The binder covers a stretch of β-strands on a bacterial DUF4440 domain-containing protein. This surface offers hydrophobic leucine and isoleucine side chains among polar and charged neighbours. Against it sits a helical minibinder of 69 residues.

Target sequence: MKNKILFFLLFWLLLGNAFAQKAKTDTAGTAAILQVLNKQVQAWNQGDITSFMAGYWNSPDLVFVSGTTSTKGWQPTLERYQKTYSSRAKMGTLKFSNLQVSALAKDSAIVLGNWALTRANDHPHGEFTLKFRKFKNGWQIVRDQTTQY

Starting binder: DDDDDDERAFRAFLRLLIAYAQGRAPGSPEETREELRELFDDLESNARYLFDQYFSPDELEAARRLINE

Co-folded model of the target and the binder:
């Protein structure tokens, strides 16, 4: 009786530890990246493109690709967003969905997802592929490939 | 047209790689690794520029190790 209870508890403990370790590893990096994206959505939906840009690596080496047009650098990317989304009506309400995060290393990850804007007369939407790097001040997007459907 | 097909294949590879790394891939781990290896080899041969756009050499080697474990 004692030995059966001990083996059962040890088995349950080992199974729980394996799940907890895997979930903790995935959750730690994933949660931080998802928070960056959540802050971007919040900033966008407040009409604040500059705060939305805080999710991107503030560097001349940032790469943003939308459709066939590639923009290099944080400042030119900000200007591209401001030109494209020149009013609150054009910005609409942003939502991300189907987010999938894969850590490539402890300081790099790829994110796949979908974006959609709800606007008065249309519903632009598409997908993105993001490369993230972890810097001293947190996770930031270093490459964004965005496609509109 | 071939670039659109390459990007579609690359995104399919990334989706499967992510699912595999998270323990969510359908099928057995060995079947998934075999599919990932075939996709990886095909993309490396036909769309190498996409790997260069998203992976450093060290990151690419880490992905290669993961799918060959």
């Amino acid at each position: 009786m004692k030995n059966k209870i001990l083996f059962f508890l040890l088995f349950w403990l080992l199974l729980g530890n394996a799940f907890a370790q895997k979930a903790k590893t995935d959750t730690a990096g994933t949660a931080a990246i998802l928070q960056v994206l959540n802050k971007q959505v919040q900033a966008w939906n407040q009409g604040d493109i500059t705060s939305f840009m805080a999710g991107y690596w503030n560097s001349p080496d940032l790469v943003f690709v939308s459709g066939t047009t590639s923009t290099k650098g944080w400042q030119p990317t900000l200007e591209r967003y401001q030109k494209t989304y020149s009013s609150r009506a054009k910005m609409g309400t942003l939502k991300f969905s189907n987010l999938q995060v894969s850590a490539l290393a402890k300081d790099s990850a790829i994110v796949l997802g979908n974006w959609a804007l709800t606007r008065a007369n249309d519903h632009p939407h598409g997908e993105f592929t993001l490369k993230f790097r972890k810097f001293k001040n947190g996770w930031q997007i270093v490459r964004d490939q965005t496609t509109q459907y | 047209d071939d670039d659109d097909d390459d990007e579609r294949a690359f995104r399919a590879f990334l989706r499967l790689l992510i699912a595999y790394a998270q323990g969510r891939a359908p099928g057995s781990p060995e079947e998934t690794r075999e599919e990932l290896r075939e996709l990886f080899d095909d993309l490396e041969s036909n769309a190498r520029y996409l790997f260069d756009q998203y992976f450093s050499p060290d990151e690419l080697e880490a992905a290669r190790r993961l799918i060959n474990e």

Every structure and binding effect described here is computed rather than measured. Replacements are always in the binder, and residues numbered 100 or above always belong to the target. Each round begins from the working design, the best one so far.

## Round 1: Positions 11 and 14

Problem: We replace R with A at position 11 and L with I at position 14, both in helix 1. R11 forms a salt bridge with target E127 and a hydrogen bond with T129, while L14 rests on I110 and L112. Is this a gain or a loss for binding, in your view?

Solution: A large predicted loss, so we keep the starting design. The variant finds no reliable placement. Alanine cannot make arginine's polar links, a plausible cause, though the isoleucine may also contribute.

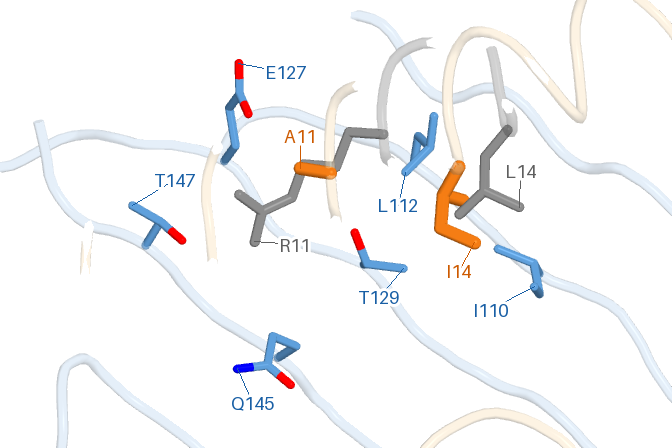
R to A at position 11 and L to I at position 14, with old side chains gray, new ones orange, and target residues including I110, L112, E127 and T129 blue. Only one of the repeated predictions is pictured each time, with dashes for its possible hydrogen bonds; the description keeps to bonds found in a majority of the models.

## Round 2: Positions 7 and 59

Problem: Take E to D at position 7 and E to V at position 59. E7, in helix 1, grazes target Q145. E59, in helix 4, touches L104, hydrogen-bonds to S108 and pairs with the charge of K131. Do these replacements reduce binding?

Solution: Yes, predicted binding falls sharply, and we discard both. No dependable bound arrangement emerges. Valine's inability to make the polar links of E59 is the likelier cause, although it is not tested alone.

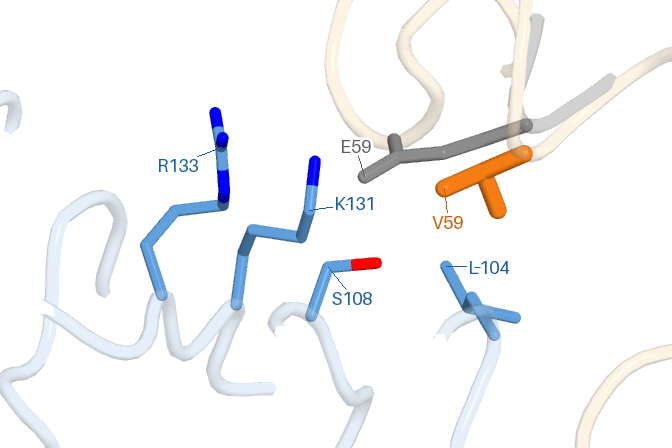
E to V at position 59, overlaid on the earlier design's pose, near target L104, S108 and K131.

## Round 3: Position 7

Problem: If we try E to P at position 7 alone, where glutamate brushes target Q145, does the binder hold on any differently?

Solution: Not really; the prediction is about the same, and E7 stays. Proline makes no lasting contact, while binder R11 gains a hydrogen bond to the backbone of G113. The glutamate apparently contributes little.

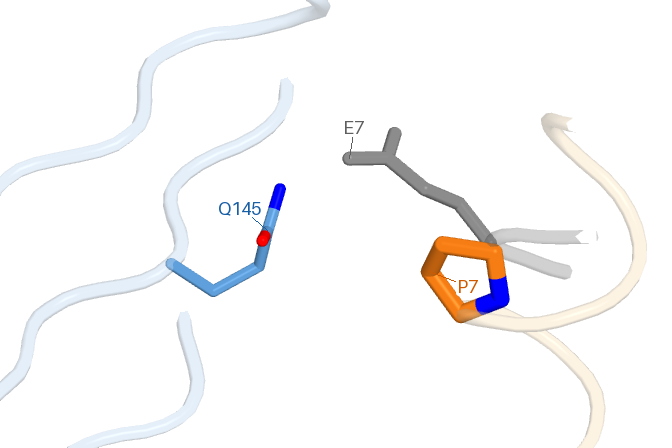
E to P at position 7, beside target Q145.

## Round 4: Position 24

Problem: Binder R24 lies in a loop and only skims target Q100. How would you characterise the impact of R to E at position 24 on the bound state?

Solution: The modelled bound state is about as stable as before, so R24 stays. Glutamate has no persistent target partner, and the position is probably too peripheral for charge reversal to matter.

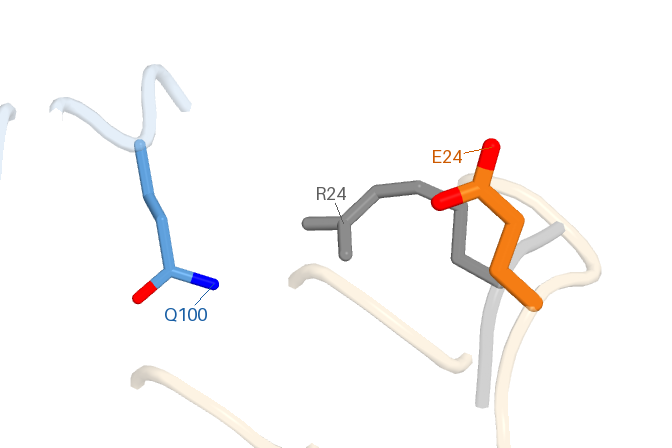
R to E at position 24, beside target Q100.

## Round 5: Positions 4 and 54

Problem: Consider D to A at position 4 and Y to W at position 54. D4, in helix 1, has no regular target contact. Y54, in helix 3, lies against I110, T129 and R143, and its backbone hydrogen-bonds to K131. Would you call this a gain or a loss?

Solution: A large predicted gain, and both replacements enter the working design. W54 keeps the backbone bond and spreads over T129, L130, K131, R143 and Q145, while binder R11 adds a bond to the G113 backbone. Since A4 stays off the target, the broader ring is the likelier explanation, but the pair shares the result.

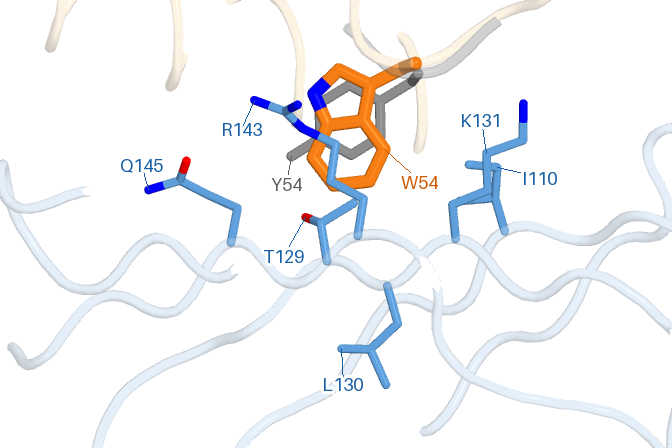
Y to W at position 54, among target I110, T129, L130, K131, R143 and Q145.

## Round 6: Positions 14 and 54

Problem: Now try L to I at position 14 and W to F at position 54. L14 sits on target I110 and L112, and W54 covers the patch around T129 and R143. Does this reduce binding?

Solution: Yes, by a wide margin in the prediction, so neither is kept. I14 touches the same partners. F54 keeps most of tryptophan's, trading L130 for I110, and binder R11 loses its G113 bond. These modest changes do not readily explain the loss. Isoleucine's branching near the backbone may suit the helix poorly, but neither replacement is isolated.

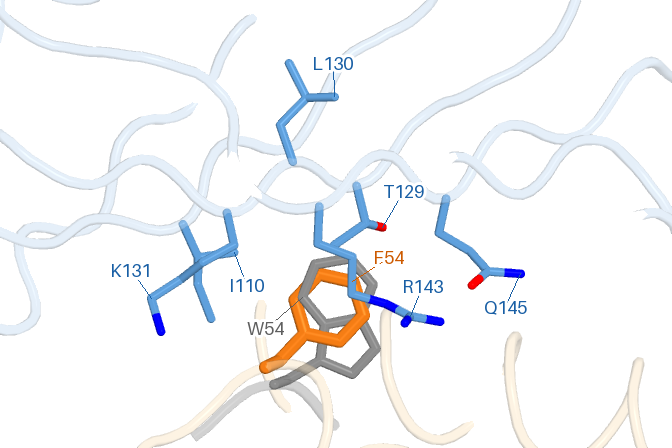
W to F at position 54, with target I110, T129, L130, K131, R143 and Q145.

## Round 7: Positions 18 and 59

Problem: Binder I18, in helix 1, contacts target S102 and L112, while E59 engages L104, S108 and K131. With I to V at position 18 and E to I at position 59, does the binder hold on any differently?

Solution: Yes, it is predicted to lose some hold, and the working design stands. The binder shifts, with V18 meeting Q100 and S102, and I59 meeting S108 and A109. Binder S56 and A62 gain contacts, but R11 loses packing against L112 and E127 and its G113 bond. Removing the K131 salt bridge may loosen an anchor, though the smaller valine could matter too.

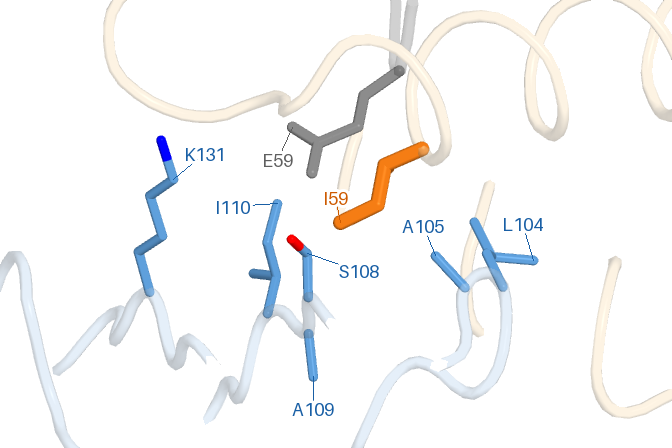
E to I at position 59, near target L104, S108, A109 and K131.

## Round 8: Positions 11 and 54

Problem: We make R to H at position 11 and W to L at position 54. R11 touches target L112, pairs with E127, and hydrogen-bonds to T129 and the backbones of G113 and F128. W54 spans T129 through K131, R143 and Q145. What happens to the bound state?

Solution: It is strongly destabilised in the model, and we drop the pair. No trustworthy placement remains. Histidine is shorter than arginine and usually neutral, and leucine lacks a broad ring, so two neighbouring anchors may weaken together.

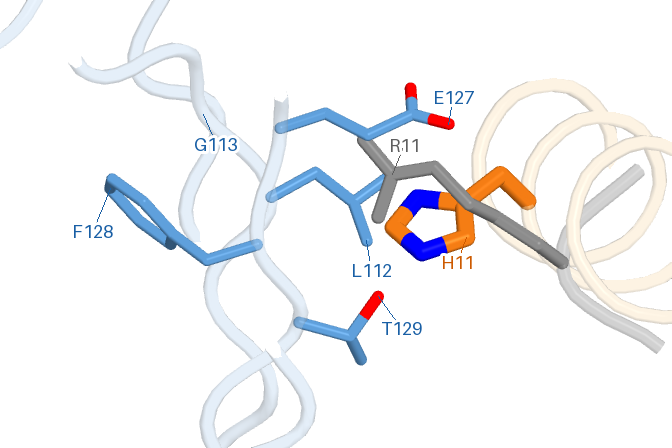
R to H at position 11, with target L112, G113, E127, F128 and T129.

## Round 9: Position 55

Problem: Binder F55, in the loop after helix 3, leans on target L104. Is F to Y at position 55 a gain or a loss, would you say?

Solution: A large computed gain, and Y55 joins the working design. Its ring contacts both L104 and I110. Binder I18 picks up Q100 and V101, although it and R15 leave L112, and R11 loses its G113 bond. The added hydroxyl shows no hydrogen bond to the target, so better seating is a possible reason that the contacts cannot confirm.

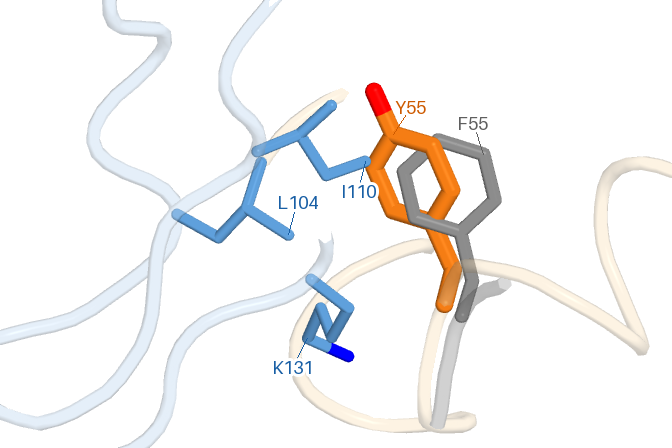
F to Y at position 55, beside target L104, I110 and K131.

## Round 10: Positions 14 and 18

Problem: Take L to W at position 14 and I to L at position 18. L14 meets target I110 and L112, and I18 lies along Q100, V101 and S102. Does this pair reduce binding?

Solution: Yes, predicted binding drops steeply, and we retain L14 and I18. The model cannot place the variant with confidence. Tryptophan may be too bulky between helix and strands, and the changed shape at position 18 may add to the trouble.

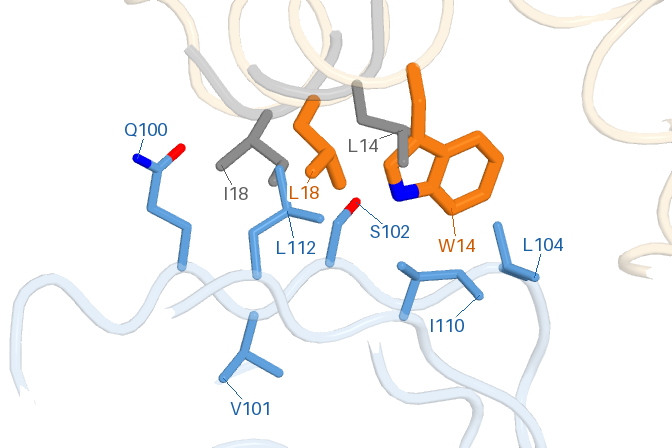
L to W at position 14 and I to L at position 18, facing target Q100, V101, S102, I110 and L112.

## Round 11: Positions 7 and 54

Problem: Binder E7 now hydrogen-bonds to target Q145, and W54 covers I110, T129 through K131, R143 and Q145. If we swap in E to L at position 7 and W to F at position 54, does the hold change?

Solution: Yes, the binder is predicted to hold on better, and both replacements carry forward. L7 rests against Q145. F54 gives up L130 and Q145 but keeps the other contacts, including the backbone bond to K131. Leucine may cover what the smaller ring vacates. Phenylalanine also appears in round 6, so that loss probably reflects I14 or the different surroundings.

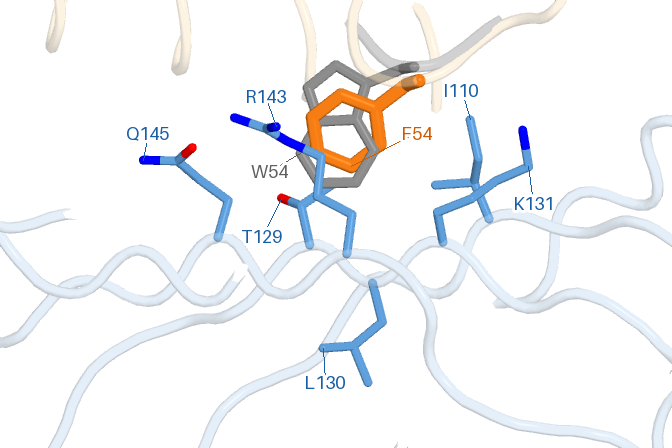
W to F at position 54, among target I110, T129, L130, K131, R143 and Q145.

## Round 12: Positions 14 and 55

Problem: Consider L to M at position 14 and Y to W at position 55. L14 touches target I110 and L112, and Y55 bridges L104 and I110. How would you describe the effect on the bound state?

Solution: It is destabilised in the prediction, so neither is adopted. M14 keeps leucine's partners, but W55 touches only I110. Binder E59 also loses packing against L104 while gaining it against S108, and F54 loses packing against K131. Uncovering L104 plausibly hurts, though methionine's flexibility may cost something too.

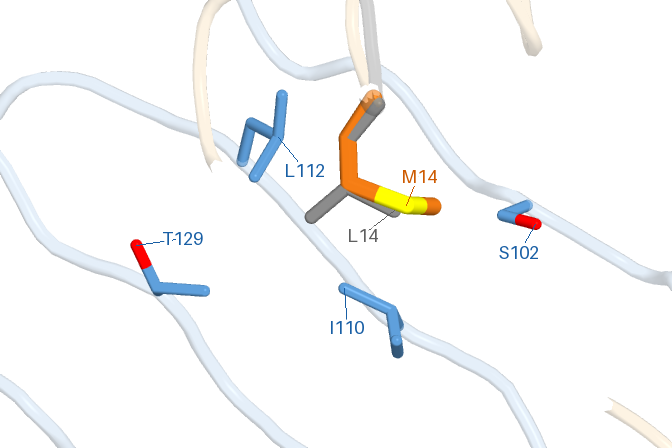
L to M at position 14, near target S102, I110, L112 and T129.

## Round 13: Positions 7 and 54

Problem: Binder L7 contacts target Q145, and F54 sits among I110, T129, K131 and R143. Do you expect a gain or a loss from L to F at position 7 with F to M at position 54?

Solution: A large predicted loss, leaving the working design unchanged. No convincing complex forms in the model. As in round 8, position 54 loses its ring, which suggests a need for an aromatic face, but a second replacement clouds both cases.

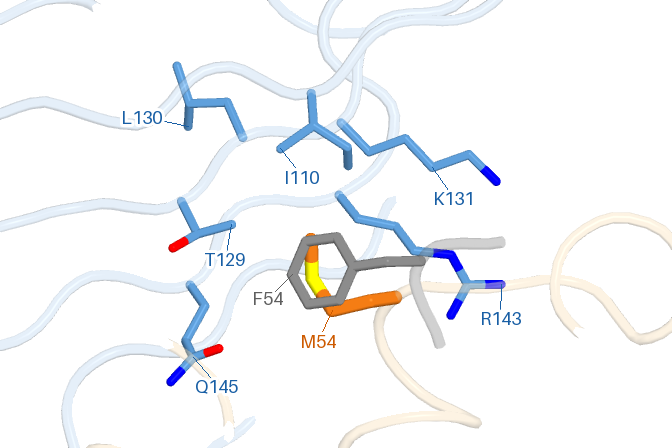
F to M at position 54, with target I110, T129, K131 and R143.

## Round 14: Positions 18 and 53

Problem: We try I to N at position 18 and Q to W at position 53. I18 runs along target Q100 through S102. Q53, in helix 3, touches and hydrogen-bonds to R143. Is binding reduced?

Solution: Yes, the computed binding is weaker, and both are set aside. N18 hydrogen-bonds to S102 and the V101 backbone. W53 reaches target V63 and V65 and touches R143 without the hydrogen bond, while binder F54 loses contact with R143. The new bonds may not repay the cost of stripping water from asparagine, or the disturbance around R143 may dominate.

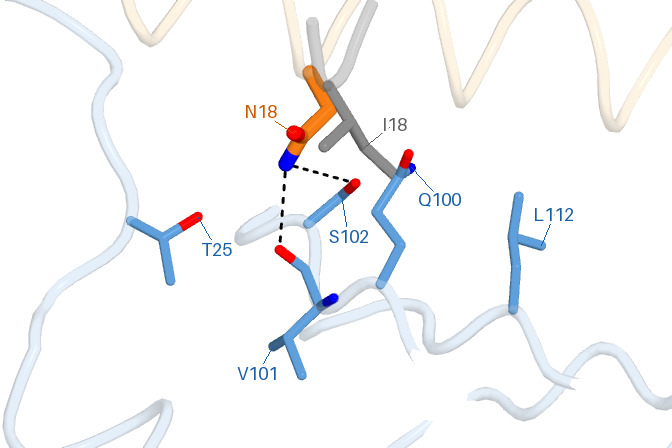
I to N at position 18, beside target Q100, V101 and S102.

## Round 15: Positions 24 and 55

Problem: Binder R24 lightly brushes target Q100, and Y55 lies over L104 and I110. With R to V at position 24 and Y to K at position 55, does the binder hold on any differently?

Solution: Yes, its predicted hold is far poorer, and we keep neither. Its placement becomes uncertain. Position 24 tolerates a change in round 4, so suspicion falls on lysine, which puts a charge where a ring covers hydrophobic side chains.

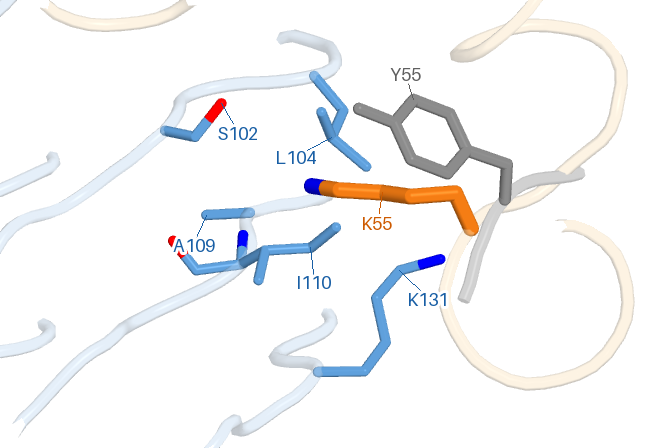
Y to K at position 55, overlaid on the earlier design's pose, near target L104 and I110.

## Round 16: Positions 14 and 59

Problem: Take L to V at position 14 and E to Q at position 59. L14 contacts target I110 and L112, while E59 touches L104, bonds to S108 and pairs with K131. How does the bound state respond?

Solution: It is predicted to be destabilised, so L14 and E59 remain. V14 keeps the same partners. Q59 retains the S108 bond but lacks the salt bridge, and binder F54 loses its backbone bond to K131. New packing elsewhere apparently cannot offset the weaker attachment to K131, the smaller valine, or both.

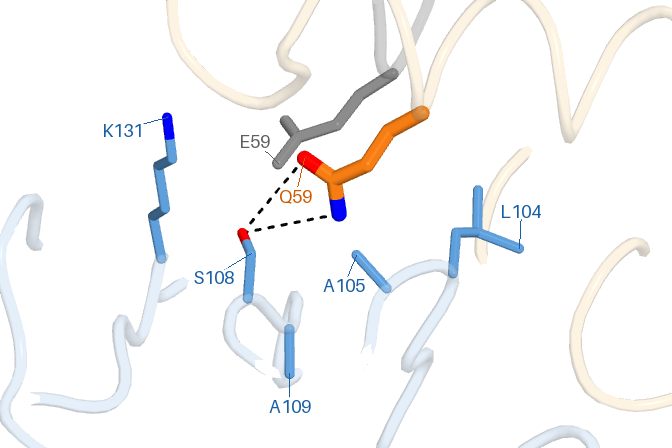
E to Q at position 59, with target L104, A105, S108 and K131.

## What the target wants

The best design comes from round 11 and is predicted to bind far better than the start. It carries D to A at position 4, E to L at position 7, Y to F at position 54 and F to Y at position 55.

Final binder: DDDADDLRAFRAFLRLLIAYAQGRAPGSPEETREELRELFDDLESNARYLFDQFYSPDELEAARRLINE

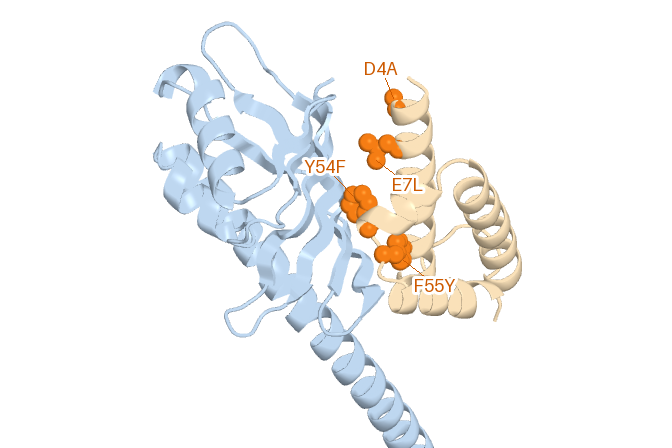
The whole final complex, with the target pale blue, the binder pale orange and side chains that differ from the start as orange spheres.

The predictions favor hydrophobic cover over the strands, with binder L14 on target I110 and L112, I18 along Q100 through S102, and Y55 across L104 and I110. That tyrosine is the only improvement traced to a single replacement. At position 54 they favor an aromatic ring, either tryptophan or, with L7 and Y55 present, phenylalanine.

Around this core, they favor keeping the polar anchors: binder R11 with target E127 and T129, Q53 with R143, and negatively charged E59 with K131 and S108. Binder positions 4 and 24 offer little direct contact.

The predictions argue against removing the charges at positions 11 and 59, reshaping L14 or I18, losing the ring at 54, or putting lysine or tryptophan at 55. Each of these cautions rests on paired replacements, so the blame on any one residue remains an inference.